# Building a minibinder around a phenylalanine on a LysR protein

A phenylalanine projects from a helix near the C-terminus of the target, the substrate-binding protein of a LysR family transcriptional regulator from an unclassified Bacillus. Beside it run a strand and a tail, and a 66-residue minibinder is modelled across all three. Every structure and binding effect described here comes from calculation, not experiment.

Target sequence: TNIPLYTEEFYLAVPFDHHLAEREKVDLEEIKDIQLVLRPKNHNCRKLFDDAATSMGFVFKPIIELTDVNSILSIVKAGIGATILPNTLLASENAETFKVIKIVNPAISKEIAIVHHKEKYIGSAARNFIDLLVAYVNLTSLYVGGTENTLINL

Starting binder: GKYRVELNVIITEYDDGNIEEYHFQFIFILEEKNFKEFKKRVKRILKLQKEDPWEGFLLTMTEKEL

Co-folded model of the target and the binder:
Amino acid sequence: TNIPLYTEEFYLAVPFDHHLAEREKVDLEEIKDIQLVLRPKNHNCRKLFDDAATSMGFVFKPIIELTDVNSILSIVKAGIGATILPNTLLASENAETFKVIKIVNPAISKEIAIVHHKEKYIGSAARNFIDLLVAYVNLTSLYVGGTENTLINL
Amino acid sequence: GKYRVELNVIITEYDDGNIEEYHFQFIFILEEKNFKEFKKRVKRILKLQKEDPWEGFLLTMTEKEL
């Protein structure tokens, strides 16, 4: 069974003094040479970014790789570099410290869903957790992270 | 205010001598009006997981007021 939760779209976050800071949107190719802080290659979102770049004939070369979102955002807020993160996560942060810019041509997105086998017993805690996710996905900003975050296998 | 709530979930699958763990992070930004009920529902899940520790579902919660 596949329970869709939401579609995650990825935006560029830059320091206020960044040359792209006043843009409402940027083409993916425009960010190929900027200083980026990204998560490592073993993160599912990183492969999505790398595949998009490869389709445009280039490779992202981040200056720093960090796994922790808060650390990544601290580097951006300090003016050291830019990053690519889900719009839902960026919108939940106080954007008074960085600018958020939509990426287009191509846009980067992925679907987040819960996957479980019809015949598998799902215990009470897991069932209540699924119900919690479904109840709040449309009422809040929700970001789902992890090594296998495209499909949540419960 | 608003609250940043992080739920960390570990799913453990047991398959005839094989153990696989899956780690998920869920970050919610909740308006204050929604936070009390949300936390209550999480506390219910925490109670349920203590009642069946063999389910292979482990949730932990942290929160920060923004």
């Amino acid at each position: 069974t596949n329970i869709p939760l939401y579609t995650e779209e990825f935006y560029l976050a830059v320091p206020f003094d960044h040359h792209l800071a006043e843009r409402e949107k940027v083409d993916l190719e425009e960010i190929k040479d900027i200083q980026l802080v990204l998560r490592p290659k073993n993160h599912n979102c990183r492969k999505l970014f790398d595949d998009a770049a490869t389709s445009m004939g280039f490779v992202f070369k981040p200056i720093i790789e960090l796994t922790d979102v808060n650390s990544i955002l601290s580097i951006v807020k300090a003016g050291i570099g830019a990053t690519i993160l889900p719009n839902t996560l960026l919108a939940s942060e106080n954007a008074e410290t960085f600018k958020v810019i939509k990426i287009v041509n191509p846009a980067i997105s992925k679907e987040i869903a819960i996957v479980h086998h019809k015949e598998k017993y799902i215990g009470s805690a897991a069932r209540n957790f699924i119900d919690l996710l479904v109840a709040y996905v449309n009422l809040t900003s929700l970001y789902v992270g992890g090594t296998e975050n495209t499909l949540i296998n419960l | 205010g608003k609250y940043r709530v992080e739920l960390n979930v570990i799913i453990t699958e047991y398959d005839d001598g094989n153990i696989e763990e899956y780690h998920f992070q869920f970050i919610f930004i909740l308006e204050e009006k929604n936070f009390k009920e949300f936390k209550k529902r999480v506390k219910r899940i925490l109670k349920l997981q203590k009642e069946d520790p063999w389910e292979g579902f482990l949730l932990t919660m942290t929160e920060k007021e923004l």

That phenylalanine is the target's Phe129, and the binder surrounds it with Leu7, Val9, Phe26, Ile45, Phe57 and Leu59. The binder's second strand pairs with target residues Ser141 to Gly145, while its helix lies along the target's. Each mutant is made from, and compared with, the working design, meaning the best so far. Substitutions are always in the binder.

## The rim of the interface

With leucine 48 changed to methionine, computed binding goes up. Both side chains lie against the target's Ser124, Ala125 and Asn128, so no new partner accounts for the gain. Flexible, unbranched methionine may simply fit this end of the helix more comfortably. Met48 enters the working design.

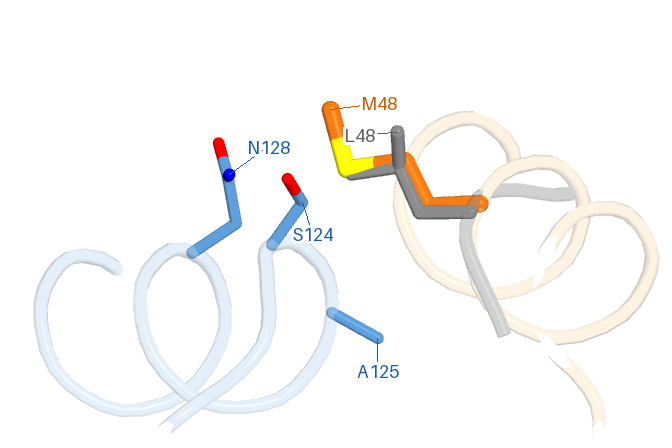
Leucine 48 to methionine beside Ser124, Ala125 and Asn128, with the old side chain gray, the new one orange and target residues blue. The close-ups each come from a single predicted structure, whose polar contacts are dashed; a bond that most other predictions lack is treated as absent in the text.

Glutamine 25 to lysine leaves computed binding about level. Lysine loses glutamine's close fit against target Gly145 but keeps the main-chain hydrogen bond to it, which needs no particular side chain. Gln25 stays.

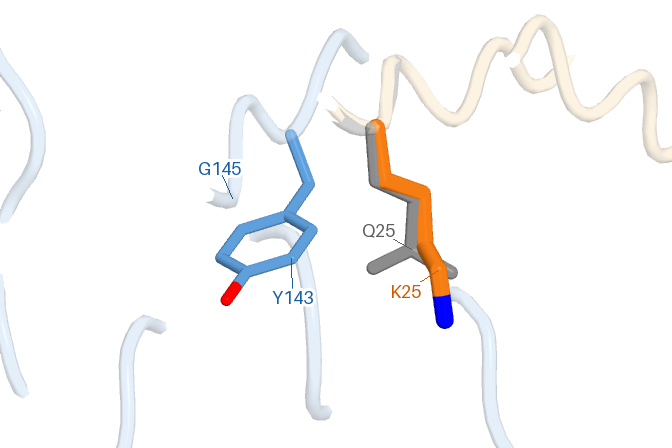
Glutamine 25 to lysine, with target Tyr143 and Gly145.

Changing glutamate 37 to glutamine makes no appreciable difference to the prediction. Either residue only grazes the target's Tyr136, so removing the charge probably has little to disturb. Glu37 is retained.

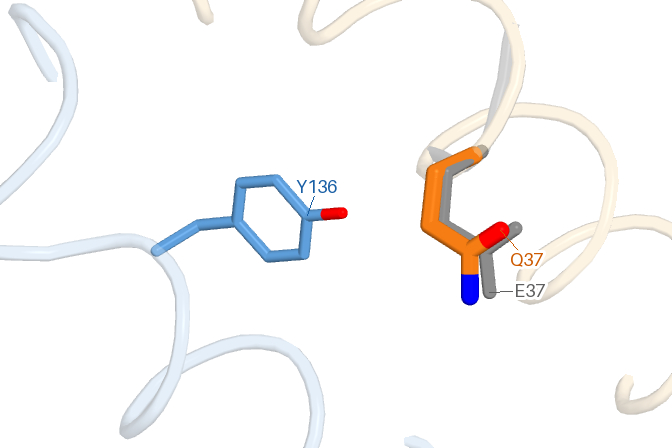
Glutamate 37 to glutamine near target Tyr136.

The glutamate 55 to serine mutant is predicted to bind about as well as the working design. From a binder loop, glutamate hydrogen-bonds to the backbone of target Gly123 and Ala126, whereas short serine makes no lasting contact. Those bonds appear dispensable, perhaps because water can replace them, but the substitution is not adopted.

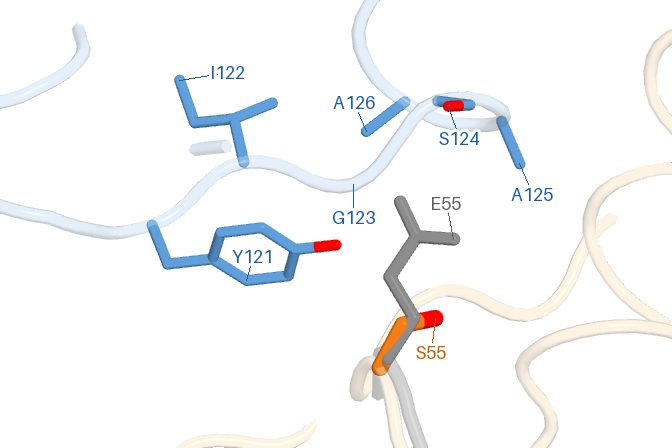
Glutamate 55 to serine, with target residues Tyr121 to Ala126.

Glutamine 25 to glutamate, together with arginine 41 to alanine, leaves computed binding essentially unchanged. Glu25 meets target Gly145 just as glutamine does. Arg41 rests against the target's Leu132 and Tyr136, while alanine only brushes Leu132, and the salt bridge from binder Glu13 to target Lys120 also disappears. These losses may be cheap, though the two substitutions could offset each other. Neither is kept.

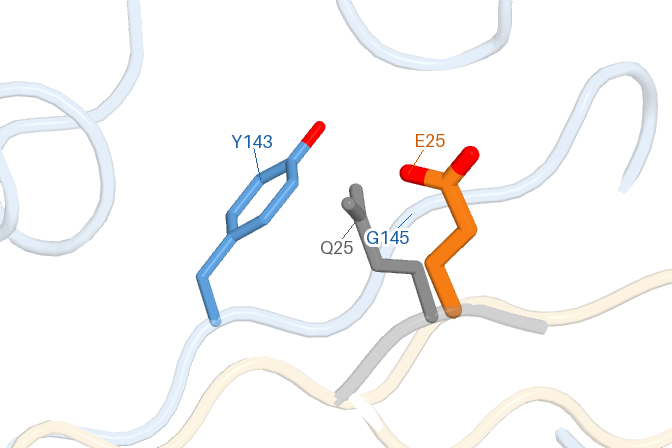
Glutamine 25 to glutamate, with target Tyr143 and Gly145.

With glutamate 55 changed to valine, computed binding goes down. Valine gives up the hydrogen bonds and hardly reaches target Gly123, although binder Leu7 picks up contact with Phe129. Serine loses the same bonds without penalty, so a likelier cause is that a branched, nonpolar residue suits this loop poorly. Glu55 remains.

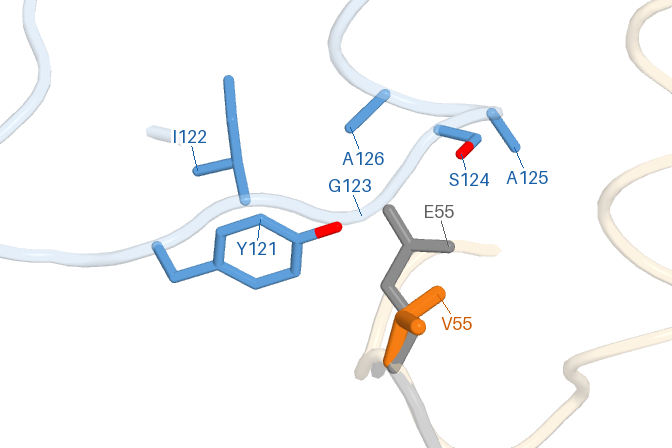
Glutamate 55 to valine, with target residues Tyr121 to Ala126.

## The paired strands and their neighbors

A mutant combining glutamate 13 to histidine with isoleucine 29 to leucine is predicted to bind better. His13 trades the salt bridge to target Lys120 for a hydrogen bond and also leans against Asn153 in the tail. Leu29 keeps the backbone bonds to the target's Thr140 and Ser141, but loses isoleucine's close fit against Ser92 and Ser141. The credit cannot be divided between them, and both join the working design.

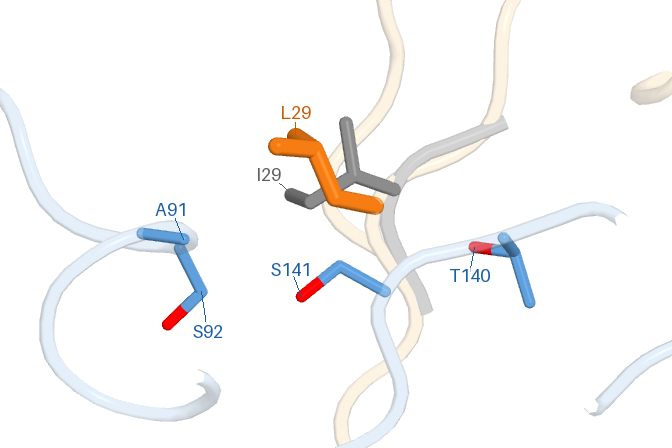
Isoleucine 29 to leucine, with target Ala91, Ser92, Thr140 and Ser141.

Computed binding holds steady when glutamine 25 changes to phenylalanine. The ring spreads over target Tyr143, Gly145 and Gly146 with the backbone bond intact, while elsewhere binder Arg4 loses a salt bridge to target Glu93. Covering more surface brings no net benefit here, and glutamine stays.

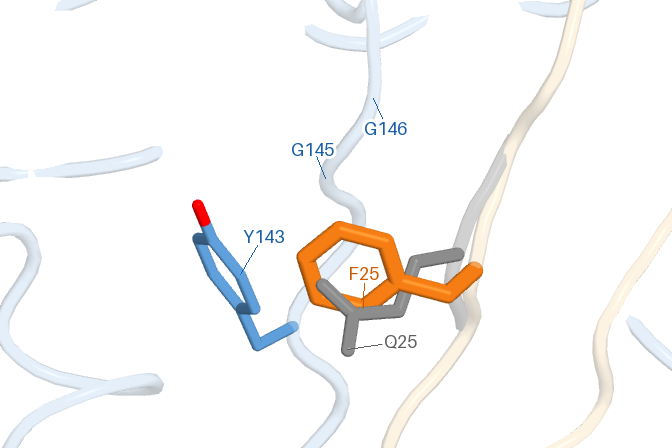
Glutamine 25 to phenylalanine, with target Tyr143, Gly145 and Gly146.

Asparagine 34 to tyrosine sends computed binding up. Asparagine only skims the target's Tyr136 and Leu139, whereas tyrosine settles against Leu139, a plausible nonpolar partner for its ring. Farther off, binder Tyr22 and Phe24 gain contact with target Thr150 and Gly146, and some other contacts lapse, so the benefit may not be purely local. Tyr34 is carried forward.

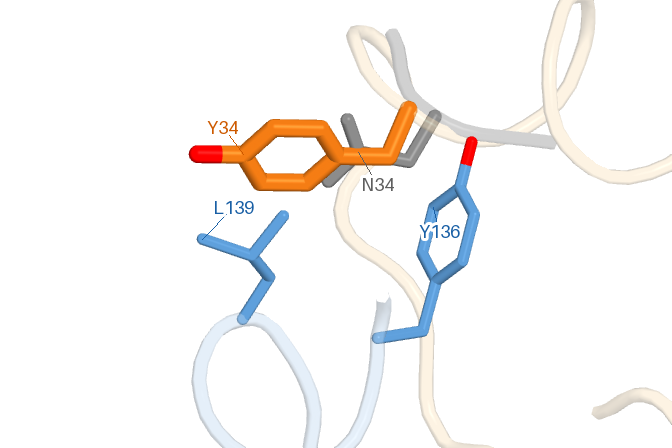
Asparagine 34 to tyrosine beside target Tyr136 and Leu139.

The isoleucine 27 to proline mutant is predicted to bind far worse. Isoleucine lies against target Tyr143 and pairs with its backbone, but proline lacks the amide hydrogen that regular strand pairing needs. It bonds instead to Thr140 and Ser141, suggesting that the strand has slipped, and binder Tyr22 and Phe24 lose contacts with the tail. Ile27 stays.

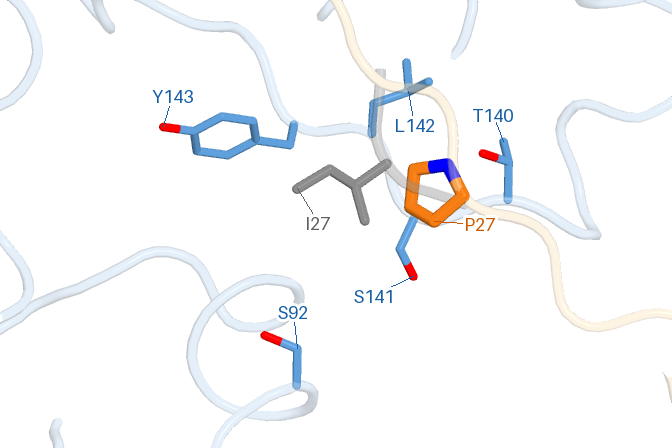
Isoleucine 27 to proline, with target Ser92 and Thr140 to Tyr143.

## The helix face and the tail

When leucine 30 to valine is paired with phenylalanine 38 to glutamine, computed binding goes down sharply. Val30 still meets target Thr140. Gln38 stays against the target's Tyr136 and adds a backbone hydrogen bond to it, but abandons Leu132, which phenylalanine covers. Putting a polar group on that nonpolar patch is a plausible cause, although valine may contribute and tail contacts also fall away. Both substitutions are discarded.

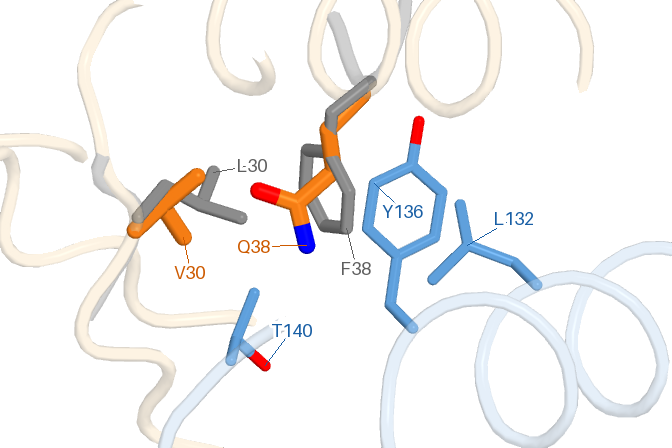
Phenylalanine 38 to glutamine and leucine 30 to valine, with target Leu132, Tyr136 and Thr140.

Phenylalanine 24 to isoleucine gives a mutant predicted to bind worse. The ring nestles among the target's Gly146, Thr147, Thr150, Leu151 and Ile152, while isoleucine makes only glancing contact with Val144, Gly145 and Ile152. Binder Trp54 also loses touch with target Ile122 and Gly123. Being hydrophobic is apparently not enough, as the tail seems to need a broad side chain to gather around. Phe24 is retained.

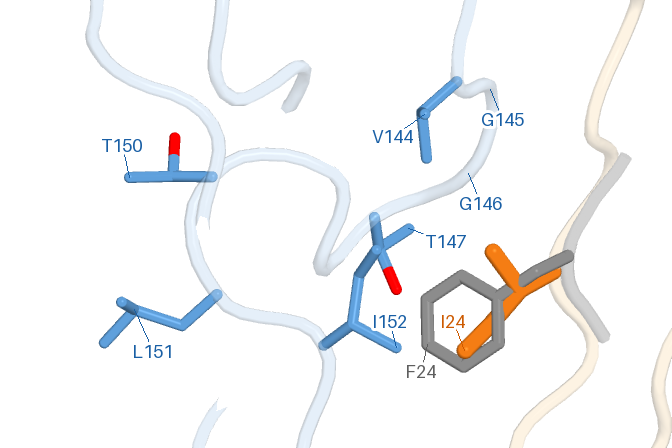
Phenylalanine 24 to isoleucine, with target Val144 to Thr147 and Thr150 to Ile152.

Computed binding goes down with glutamine 25 to tyrosine plus tyrosine 34 to phenylalanine. Tyr25 covers target Tyr143, Gly145 and Gly146, as the tolerated phenylalanine did, and Phe34 still meets Leu139. Some contacts with Phe129 and the tail disappear, but the local contacts do not reveal whether the added hydroxyl, the removed one or both are responsible. The working design is unchanged.

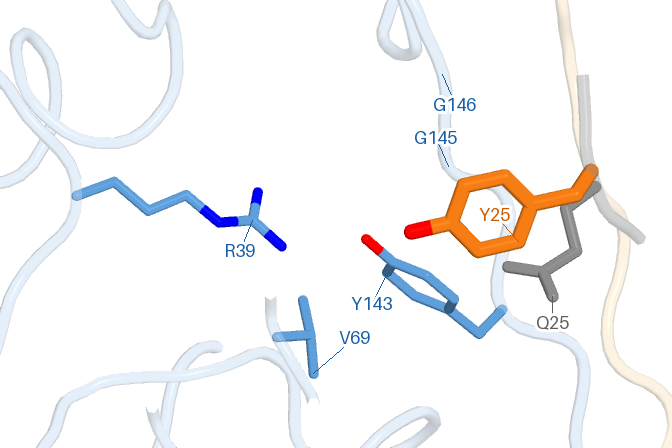
Glutamine 25 to tyrosine, with target Tyr143, Gly145 and Gly146 among the residues drawn.

## Phe129 and the strand alongside it

Leucine 7 to aspartate, combined with isoleucine 27 to valine, is predicted to bind worse. Val27 preserves both the backbone pairing and the side-chain contact with target Tyr143. Asp7 still touches the target's Phe129, but sets a charge against a nonpolar ring, where shedding water is costly. That makes aspartate the likelier cause, though neither substitution is tested alone and tail contacts are lost too. Neither is adopted.

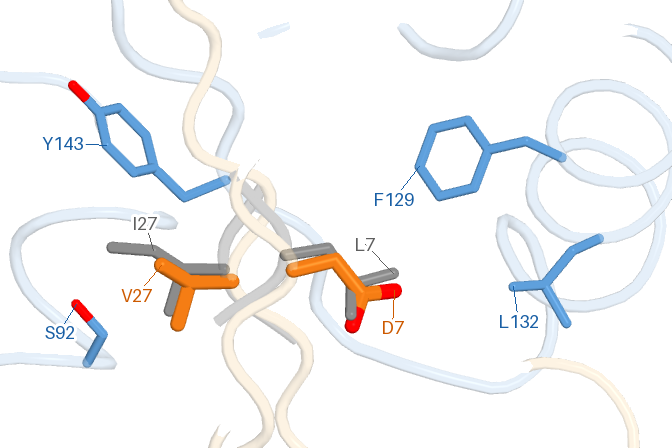
Isoleucine 27 to valine and leucine 7 to aspartate, with target Ser92, Phe129, Leu132 and Tyr143.

For leucine 29 to glutamate, computed binding goes down by a wide margin. The backbone bond to target Ser141 survives, and the contacts offer no clear explanation. One possibility is that a carboxylate is poorly accommodated so close to the target's surface. Leu29 stays.

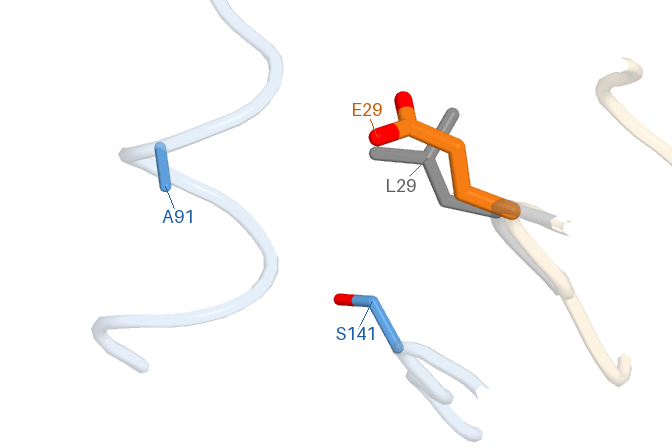
Leucine 29 to glutamate, with target Ala91 and Ser141.

With leucine 29 changed to tyrosine, the binder is predicted to bind much worse. Tyrosine keeps the Ser141 bond, reaches the target's Leu89 and Ser92, and hydrogen-bonds to Glu93 and Thr140. Meanwhile, binder Tyr22 and Phe24 lose tail contacts, so making room for the ring may unsettle the far end of the strand. Taken with the glutamate result, this suggests a preference for a medium-sized aliphatic side chain, and leucine is kept.

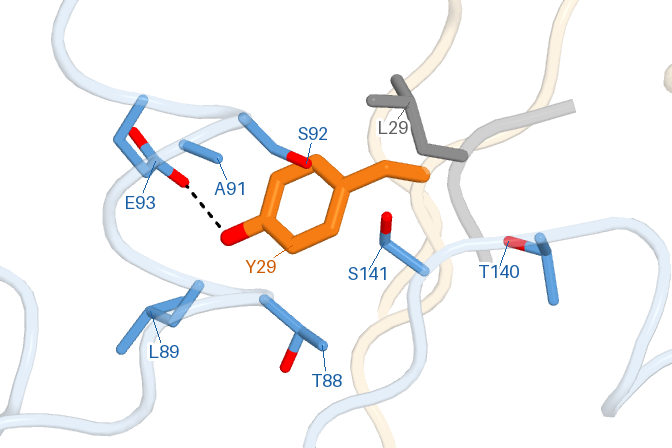
Leucine 29 to tyrosine, with target Leu89, Ser92, Glu93, Thr140 and Ser141 among the residues drawn.

## The whole interface

The best design overall carries leucine 48 to methionine, glutamate 13 to histidine, isoleucine 29 to leucine and asparagine 34 to tyrosine. It is predicted to bind far better than the starting binder, with a confidently modelled interface in which His13 hydrogen-bonds to the backbone of target Asn153.

Final binder: GKYRVELNVIITHYDDGNIEEYHFQFIFLLEEKYFKEFKKRVKRILKMQKEDPWEGFLLTMTEKEL

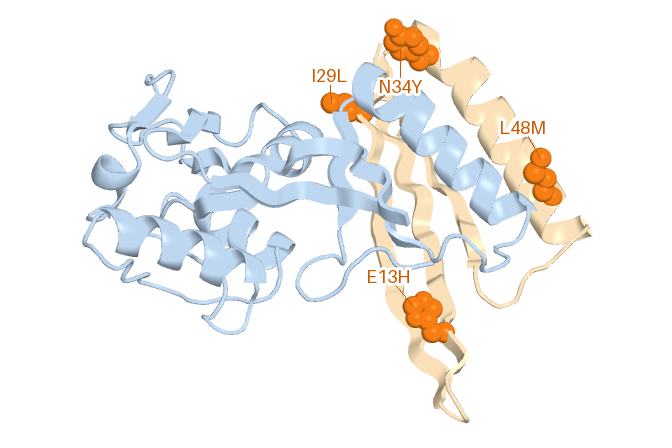
The final complex, with the target pale blue, the binder pale orange and side chains that differ from the start as orange spheres.

The predictions favor a nonpolar cover over the target's Phe129, Leu132 and Leu133. Binder Leu7, Phe26, Phe28, Phe38, Ile45 and Phe57 supply much of it, although most are never varied here. They also favor intact backbone pairing from binder positions 25, 27 and 29 to target Gly145, Tyr143 and Ser141.

Around that core, the preferred side chains are a broad ring at binder position 24 for the tail, tyrosine at 34 for Leu139, methionine at 48, and leucine at 29 together with histidine at 13. Position 25 accepts varied chemistry, and 37 and 55 tolerate the neutral polar replacements tried.

The predictions argue against proline at 27, glutamate or tyrosine at 29, isoleucine at 24 and valine at 55. Less certainly, because the evidence comes from paired substitutions, they also disfavor charged or polar residues at 7 and 38, where the target presents a nonpolar surface.